# Editing a minibinder against a single-stranded DNA-binding protein

The target is the single-stranded DNA-binding protein of Membranihabitans, or possibly one domain of it. The site lies mostly on strands, where Trp59 and other nonpolar residues sit among lysines, arginines and glutamates.

Target sequence: MKNVRNQVQIIGRLGRDVELKTTQGDKKLANMNVAVNRYYTNAIGQKVENTDWFRVVAWGKMAENMANILHKGDEVMIQGRLATRSYEDKNKILQYVTEIVAEQFLFITSPKQVVAS

Starting binder, a helical protein of 74 residues: SIREELLEIYEELAEKFENGEITAKDVWDAVFDVFENEKYYEYLPALKVFFVYVDDDEELLSALKGAVRWLEQQ

This is the structural model for those sequences.
Amino acid sequence: MKNVRNQVQIIGRLGRDVELKTTQGDKKLANMNVAVNRYYTNAIGQKVENTDWFRVVAWGKMAENMANILHKGDEVMIQGRLATRSYEDKNKILQYVTEIVAEQFLFITSPKQVVAS
Amino acid sequence: SIREELLEIYEELAEKFENGEITAKDVWDAVFDVFENEKYYEYLPALKVFFVYVDDDEELLSALKGAVRWLEQQ
């Protein structure tokens, strides 16, 4: 049975190339940040664009596939589940980070090509 | 239960790794066996993020112990 209490889907663009790491045990981990744009009209009638950034991680073969297929600026759909962990930073302050643990992705499109001069 | 099974796995990994009885590679192999087993589906998001920032043996042991503490609270 699928757990419907914790499911997320986003569509956005990669802020940079996928960071692919290899652990001590030769396992693959991908880290990425996905920008999701929001458009709205503010109180004085101006159209505003805001960006929400989401941290996305993937392990194993999916990590390798994402790193091979996706590049900076690409539009991607991510499906997965949220997880939050805590850690102490360099100043011994407790920090919380929430990440999307990817279970599926779909490449949508590349950014428009910049014309070289 | 699934929780108790996972708790036994991670407690044993932490103990053996801390004592030098198994290598970091042995730990990672076992951790990935868990990640790839669908029976643990409900626990995988949390378990997976414990290992995201592990670069050395000390951090690996800390991640194992963190997973144990998390499982004890479930």
């Amino acid at each position: 049975m699928k757990n419907v209490r914790n499911q997320v889907q986003i569509i956005g663009r990669l802020g940079r190339d996928v960071e692919l790491k290899t652990t001590q045990g030769d396992k693959k981990l991908a880290n990425m940040n996905v920008a999701v744009n929001r458009y709205y009209t503010n109180a004085i009638g101006q159209k505003v664009e805001n960006t929400d950034w989401f941290r996305v991680v993937a392990w194993g073969k999916m990590a390798e596939n994402m790193a091979n297929i996706l590049h900076k600026g690409d539009e991607v759909m991510i499906q997965g589940r949220l997880a939050t962990r805590s850690y102490e930073d360099k100043n011994k302050i407790l920090q919380y980070v929430t990440e999307i643990v990817a279970e599926q992705f779909l490449f949508i499109t590349s950014p428009k090509q910049v014309v070289a001069s | 239960s699934i929780r108790e099974e996972l708790l036994e796995i991670y407690e044993e990994l932490a103990e053996k790794f801390e004592n030098g009885e198994i290598t970091a590679k042995d730990v990672w192999d076992a951790v990935f066996d868990v990640f790839e087993n669908e029976k643990y589906y409900e626990y995988l998001p949390a378990l997976k993020v414990f290992f995201v920032y592990v670069d050395d043996d000390e951090e690996l042991l800390s991640a194992l112990k963190g997973a144990v503490r998390w499982l004890e609270q479930q």

All structures and binding effects here are computed estimates, still to be confirmed by experiment. Each variant edits the best binder so far, called the template, and replaces it only by outperforming it.

## Alanine 24 to leucine, glutamate 42 to glutamine

Problem: Ala24, in helix 2, touches target Gln24, while Glu42, in helix 3, hydrogen-bonds to target Asn3. Is the edited binder predicted to attach better?

Solution: No, far less well, with no reliable placement on the target. Added bulk or lost charge could be responsible.

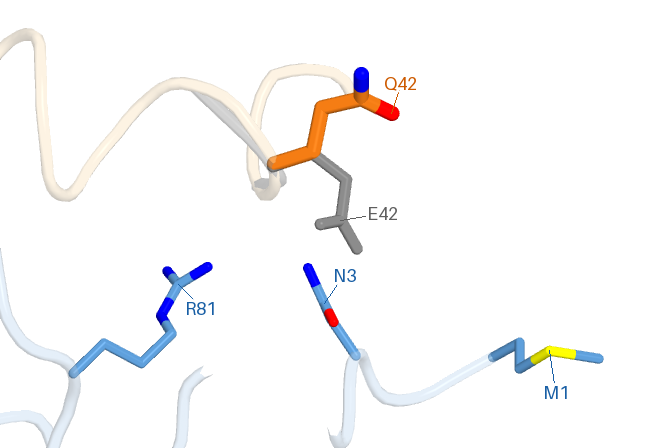
Glutamate 42 to glutamine near target Met1, Asn3 and Arg81, overlaid on the template pose (old side chain gray, new orange, target blue). Throughout, dashed lines are the polar contacts of just the one model drawn; the description keeps to bonds found in a majority of the models.

## Phenylalanine 51 to alanine, aspartate 57 to glutamate

Problem: Phe51, in helix 3, rests against target Trp59, and Asp57, in helix 4, hydrogen-bonds to target Gln24. Do these edits make a better predicted binder?

Solution: No, a much worse one, whose position is uncertain. Removing a ring beside Trp59 may hurt, as may lengthening the acid.

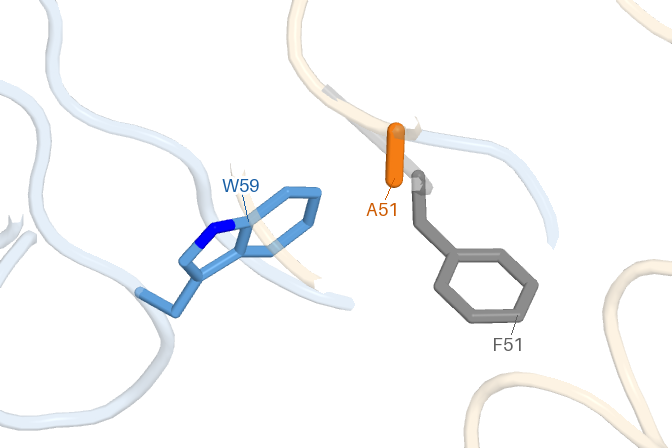
Phenylalanine 51 to alanine beside target Trp59.

## Phenylalanine 50 to arginine

Problem: Phe50, in helix 3, has no lasting target contact. Does the model favor or disfavor complex formation after this edit?

Solution: It favors it, and this variant becomes the template. The contacts do not explain why: Arg50 makes no lasting contact either, while binder Val52 loses target Val57 and binder Tyr53 loses its bond to target Glu99.

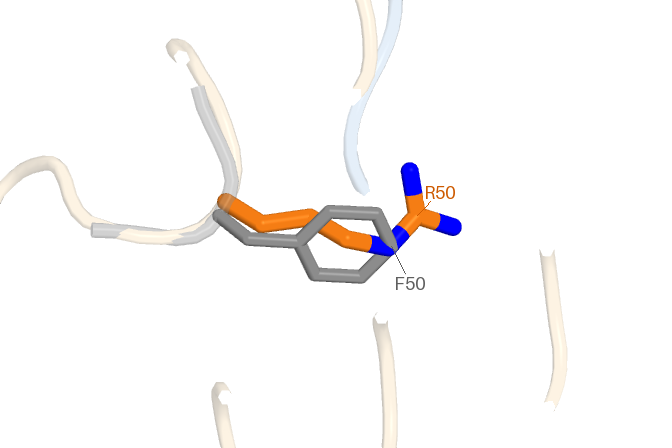
Phenylalanine 50 to arginine, with no target residue close enough to draw.

## Alanine 24 to isoleucine, tyrosine 41 to phenylalanine

Problem: Ala24 touches target Gln24. Tyr41, in helix 3, hydrogen-bonds to target Gln7 and contacts Arg81. Would these swaps be a predicted upgrade?

Solution: No, a large downgrade, without a dependable pose. Branched isoleucine may fit the helix poorly, and phenylalanine lacks tyrosine's hydroxyl, but the effects are entangled.

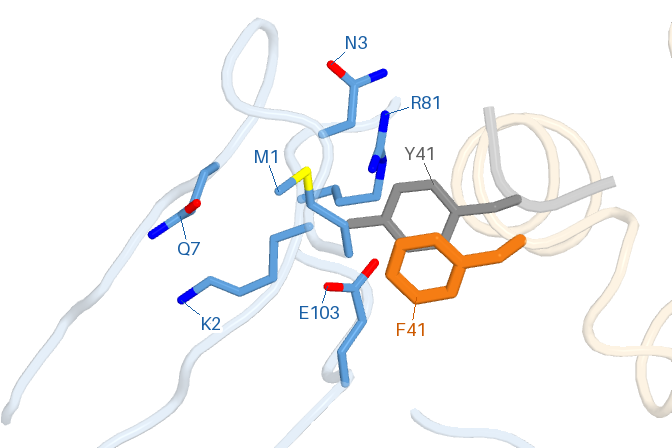
Tyrosine 41 to phenylalanine near target Gln7, Arg81 and Glu103.

## Aspartate 29 to glutamate, phenylalanine 35 to methionine, aspartate 55 to leucine

Problem: In helix 2, Asp29 pairs with target Lys27 and Phe35 touches target Trp59. Loop residue Asp55 pairs with target Lys21. True or false: these edits weaken predicted binding.

Solution: True, greatly, and no convincing complex emerges. Leucine cannot form a salt bridge and methionine has no ring, so several losses may combine.

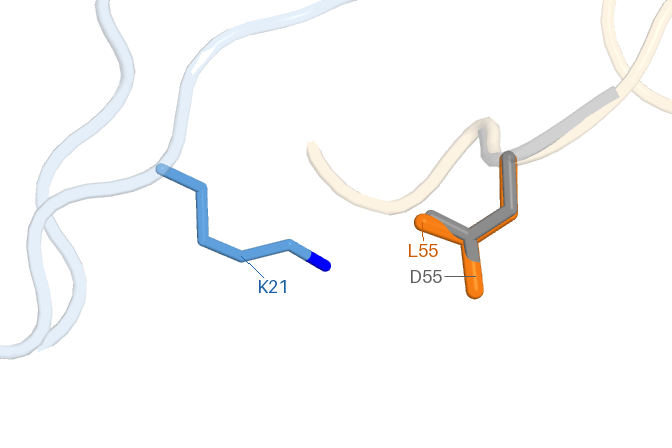
Aspartate 55 to leucine near target Lys21, overlaid on the template pose.

## Alanine 24 to leucine, proline 45 to glutamine

Problem: Ala24 meets target Gln24, and Pro45, in helix 3, lies against target Arg81. Predict the consequence for target engagement.

Solution: Probably far weaker engagement, as the model cannot place the binder reliably. Leu24 recurs, making it a suspect, though replacing compact proline could also disturb the fit.

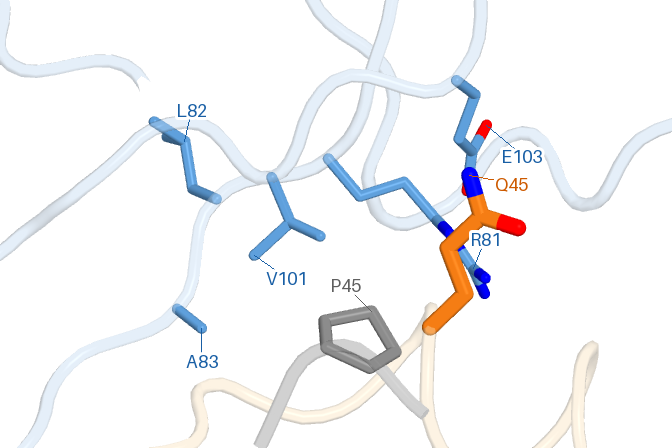
Proline 45 to glutamine near target Arg81, Ala83 and Val101, overlaid on the template pose.

## Valine 34 to isoleucine, lysine 48 to leucine, valine 49 to threonine

Problem: Val34, in helix 2, has no regular target contact. In helix 3, Lys48 touches target Trp59 and Val101, with a backbone hydrogen bond to Trp59, and Val49 touches target Ala83 and Arg85. Is attachment expected to improve?

Solution: Yes, and this becomes the template. Leu48 keeps the packing without the backbone bond, Thr49 adds hydrogen bonds to target Arg85 and Glu99, and Ile34 stays out of contact. Binder Trp28 also loses target Trp59 and bonds to target Gln24. Leucine plausibly suits its nonpolar neighbors and threonine its charged ones, but neither is tested alone.

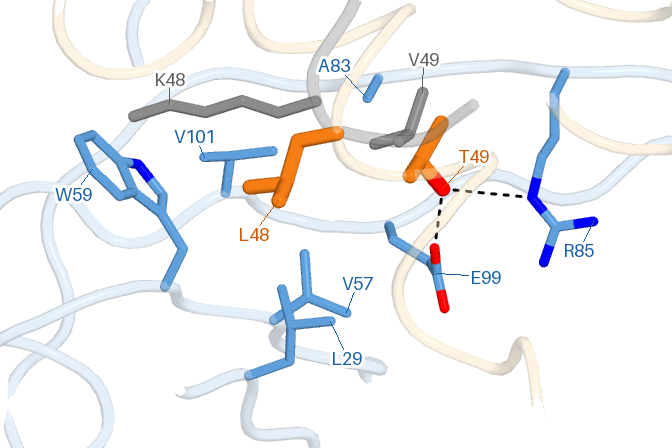
Valine 49 to threonine and lysine 48 to leucine near target Trp59, Arg85, Glu99 and Val101.

## Tyrosine 41 to phenylalanine

Problem: Tyr41 now touches target Lys2, Asn3 and Arg81 and hydrogen-bonds to Glu103. Does this edit make a better computed binder?

Solution: No, it is about the same, so the template stays. Only the Glu103 bond goes, suggesting that the hydroxyl is dispensable. That casts suspicion on Ile24 in the earlier pairing, although the template has since changed.

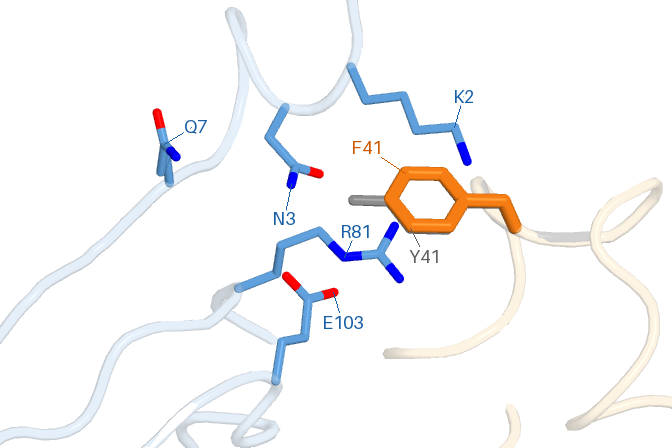
Tyrosine 41 to phenylalanine near target Lys2, Asn3, Arg81 and Glu103.

## Tyrosine 41 to aspartate, tyrosine 53 to aspartate

Problem: Tyr41 lies against target Arg81 and bonds to Glu103. Loop residue Tyr53 touches target Asn31 and hydrogen-bonds to Arg55 and Glu99. Is complex formation predicted to be favored or disfavored?

Solution: Favored, giving a new template. Asp41 forms a salt bridge with target Arg81, and Asp53 with target Arg55 and Arg85. Together these likely outweigh Asp41's proximity to the negative target Glu103.

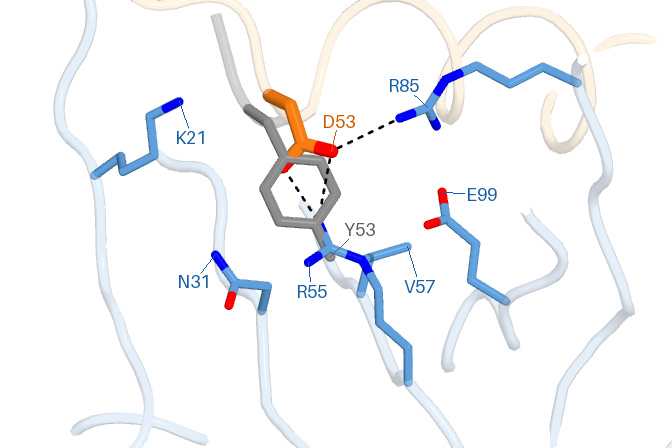
Tyrosine 53 to aspartate near target Arg55, Arg85 and Glu99.

## Phenylalanine 32 to leucine

Problem: Phe32, in helix 2, sits against target Lys27, Lys28, Leu29 and Trp59. Would leucine be an upgrade for modelled binding?

Solution: No, a steep downgrade, with no trustworthy pose. This lone edit suggests that greasiness is not enough, and that the broad ring is needed to span these residues.

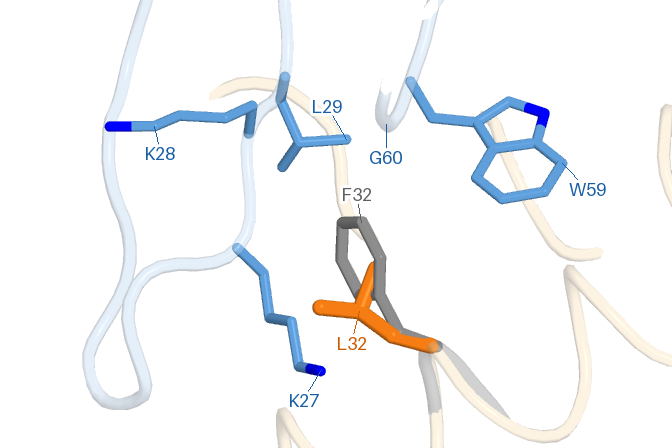
Phenylalanine 32 to leucine near target Lys27, Leu29 and Trp59, overlaid on the template pose.

## Phenylalanine 32 to leucine, valine 52 to methionine, aspartate 53 to asparagine

Problem: Phe32 adjoins target Trp59, Val52 in helix 3 touches target Val57 and makes a backbone bond to Lys21, and Asp53 pairs with target Arg55 and Arg85. True or false: predicted binding weakens.

Solution: True, sharply, and the placement is again uncertain. Leu32 alone does this, so we learn little about the other edits.

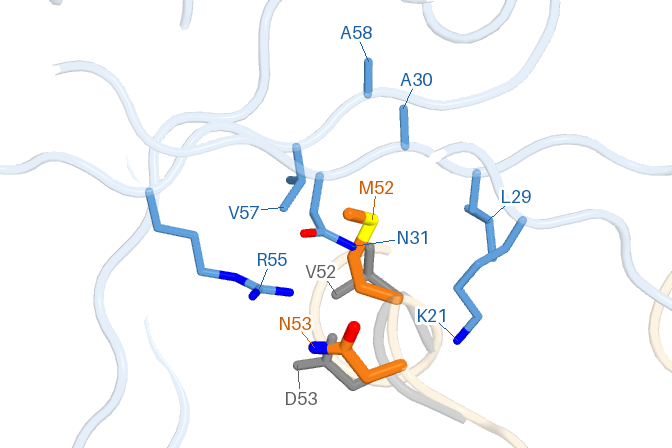
Valine 52 to methionine and aspartate 53 to asparagine near target Lys21, Arg55 and Val57, overlaid on the template pose.

## Alanine 24 to methionine

Problem: Ala24 still touches target Gln24. What do you predict for engagement?

Solution: Probably little change, and the template stands. Met24 keeps the same contact, so size alone seems an unlikely obstacle here. Flexible methionine may fit where branched side chains cannot.

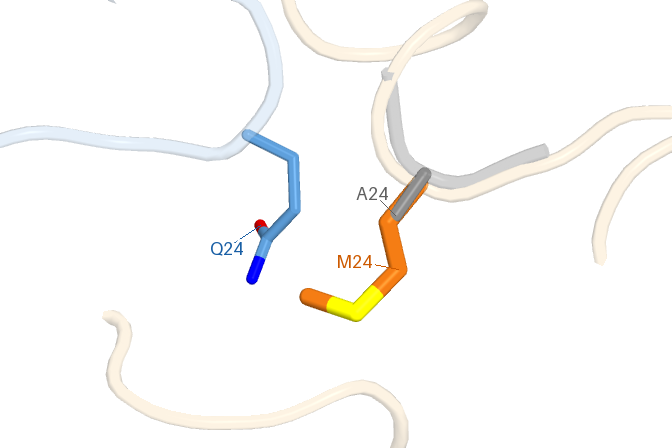
Alanine 24 to methionine beside target Gln24.

## Leucine 44 to phenylalanine, threonine 49 to histidine

Problem: Leu44, in helix 3, touches target Trp59, and Thr49 hydrogen-bonds to target Arg85 and Glu99. Should the binder attach better in the model?

Solution: No, far less well. Phe44 additionally reaches target Val101, but His49 loses the Arg85 bonds while keeping Glu99, and binder Asp53 now sits near that same acid. The larger rings may push the interface out of register.

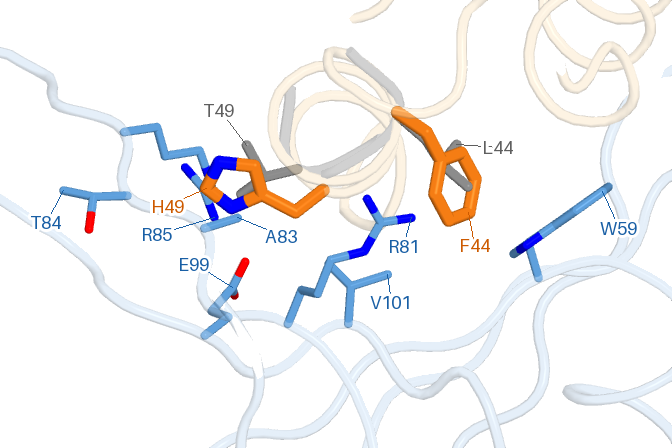
Threonine 49 to histidine and leucine 44 to phenylalanine near target Trp59, Arg85, Glu99 and Val101.

## Leucine 44 to alanine, threonine 49 to serine

Problem: Leu44 leans on target Trp59, while Thr49 touches target Ala83 and bonds to Arg85 and Glu99. Do smaller residues make a better predicted binder?

Solution: No, a much worse one, lacking a credible pose. Serine retains a hydroxyl, so lost packing at either position is a plausible cause.

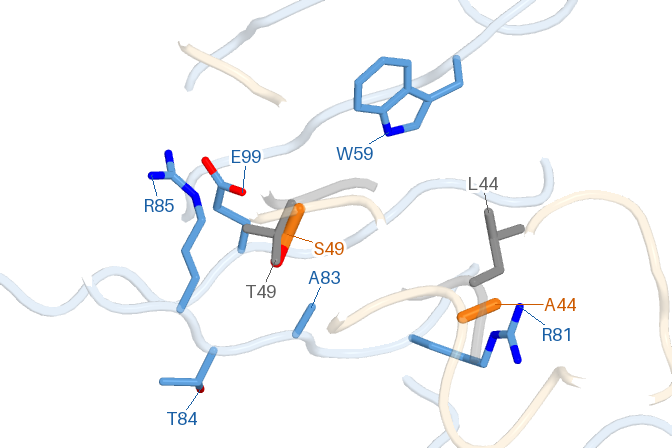
Threonine 49 to serine and leucine 44 to alanine near target Trp59, Ala83, Arg85 and Glu99.

## Tryptophan 28 to phenylalanine, phenylalanine 32 to tyrosine, glutamate 36 to glutamine

Problem: In helix 2, Trp28 touches target Thr23 and Leu29 and hydrogen-bonds to Gln24, while Phe32 and Glu36 touch target Trp59. Is the computed complex favored or disfavored?

Solution: Strongly disfavored, with no settled position. Phe28 lacks tryptophan's hydrogen-bond donor and Tyr32 may crowd its neighbors, but no single edit can be blamed.

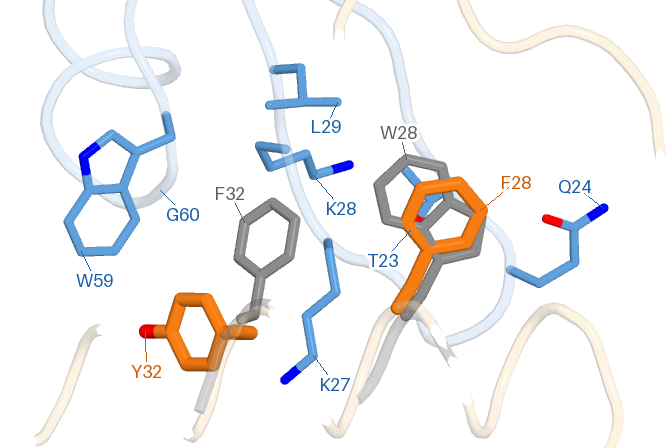
Phenylalanine 32 to tyrosine and tryptophan 28 to phenylalanine near target Gln24, Leu29 and Trp59, overlaid on the template pose.

## Aspartate 41 to phenylalanine, arginine 50 to tyrosine

Problem: Asp41 pairs with target Arg81, and Arg50 now rests against target Arg85. Would these swaps upgrade predicted binding?

Solution: No, they are a downgrade. Each ring touches the same arginine as its predecessor, but the Arg81 salt bridge disappears. That loss may matter, as may returning an aromatic residue to position 50.

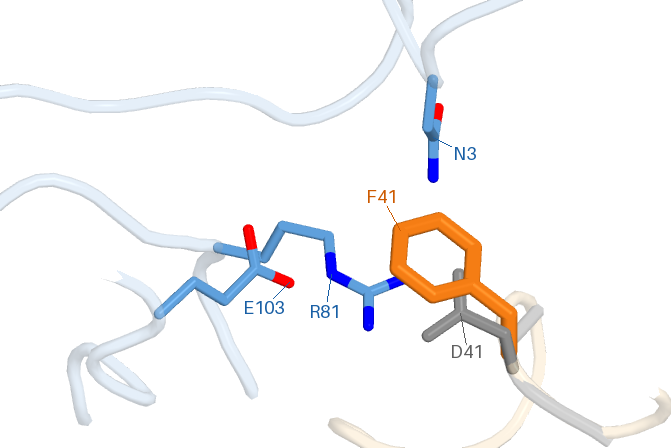
Aspartate 41 to phenylalanine near target Asn3, Arg81 and Glu103.

## What this target wants

The best design carries Ile34, Asp41, Leu48, Thr49, Arg50 and Asp53. It is predicted to bind far better than the start, with a confidently modelled interface.

Final sequence: SIREELLEIYEELAEKFENGEITAKDVWDAVFDIFENEKYDEYLPALLTRFVDVDDDEELLSALKGAVRWLEQQ

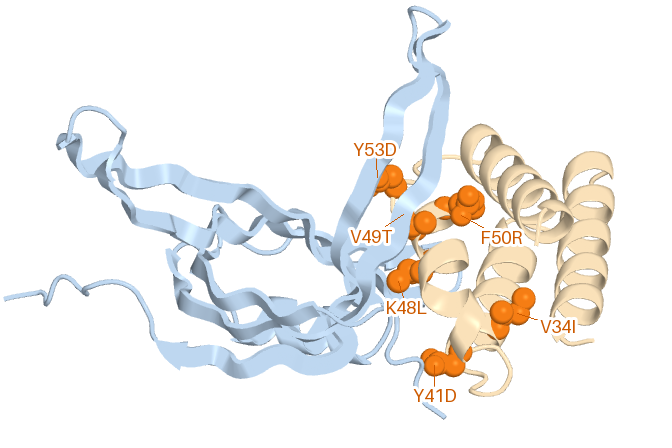
The final complex, with the target pale blue, the binder pale orange and changed side chains as orange spheres.

The predictions favor nonpolar cover for target Trp59 from binder Phe32, Phe35, Leu44 and Leu48, with Trp28 against nearby target Leu29. Around this patch, they favor binder aspartates facing positive target residues: Asp29 to Lys27, Asp41 to Arg81, Asp53 to Arg55 and Arg85, and Asp55 to Lys21. Binder position 49 appears to suit threonine, which both packs and hydrogen-bonds, and arginine beats phenylalanine at 50 for unclear reasons.

The clearest thing to avoid is leucine at binder position 32. On weaker evidence from combined edits, the predictions also discourage branched residues at 24, resizing 44 and 49 together, and giving up the rings at 35 and 51.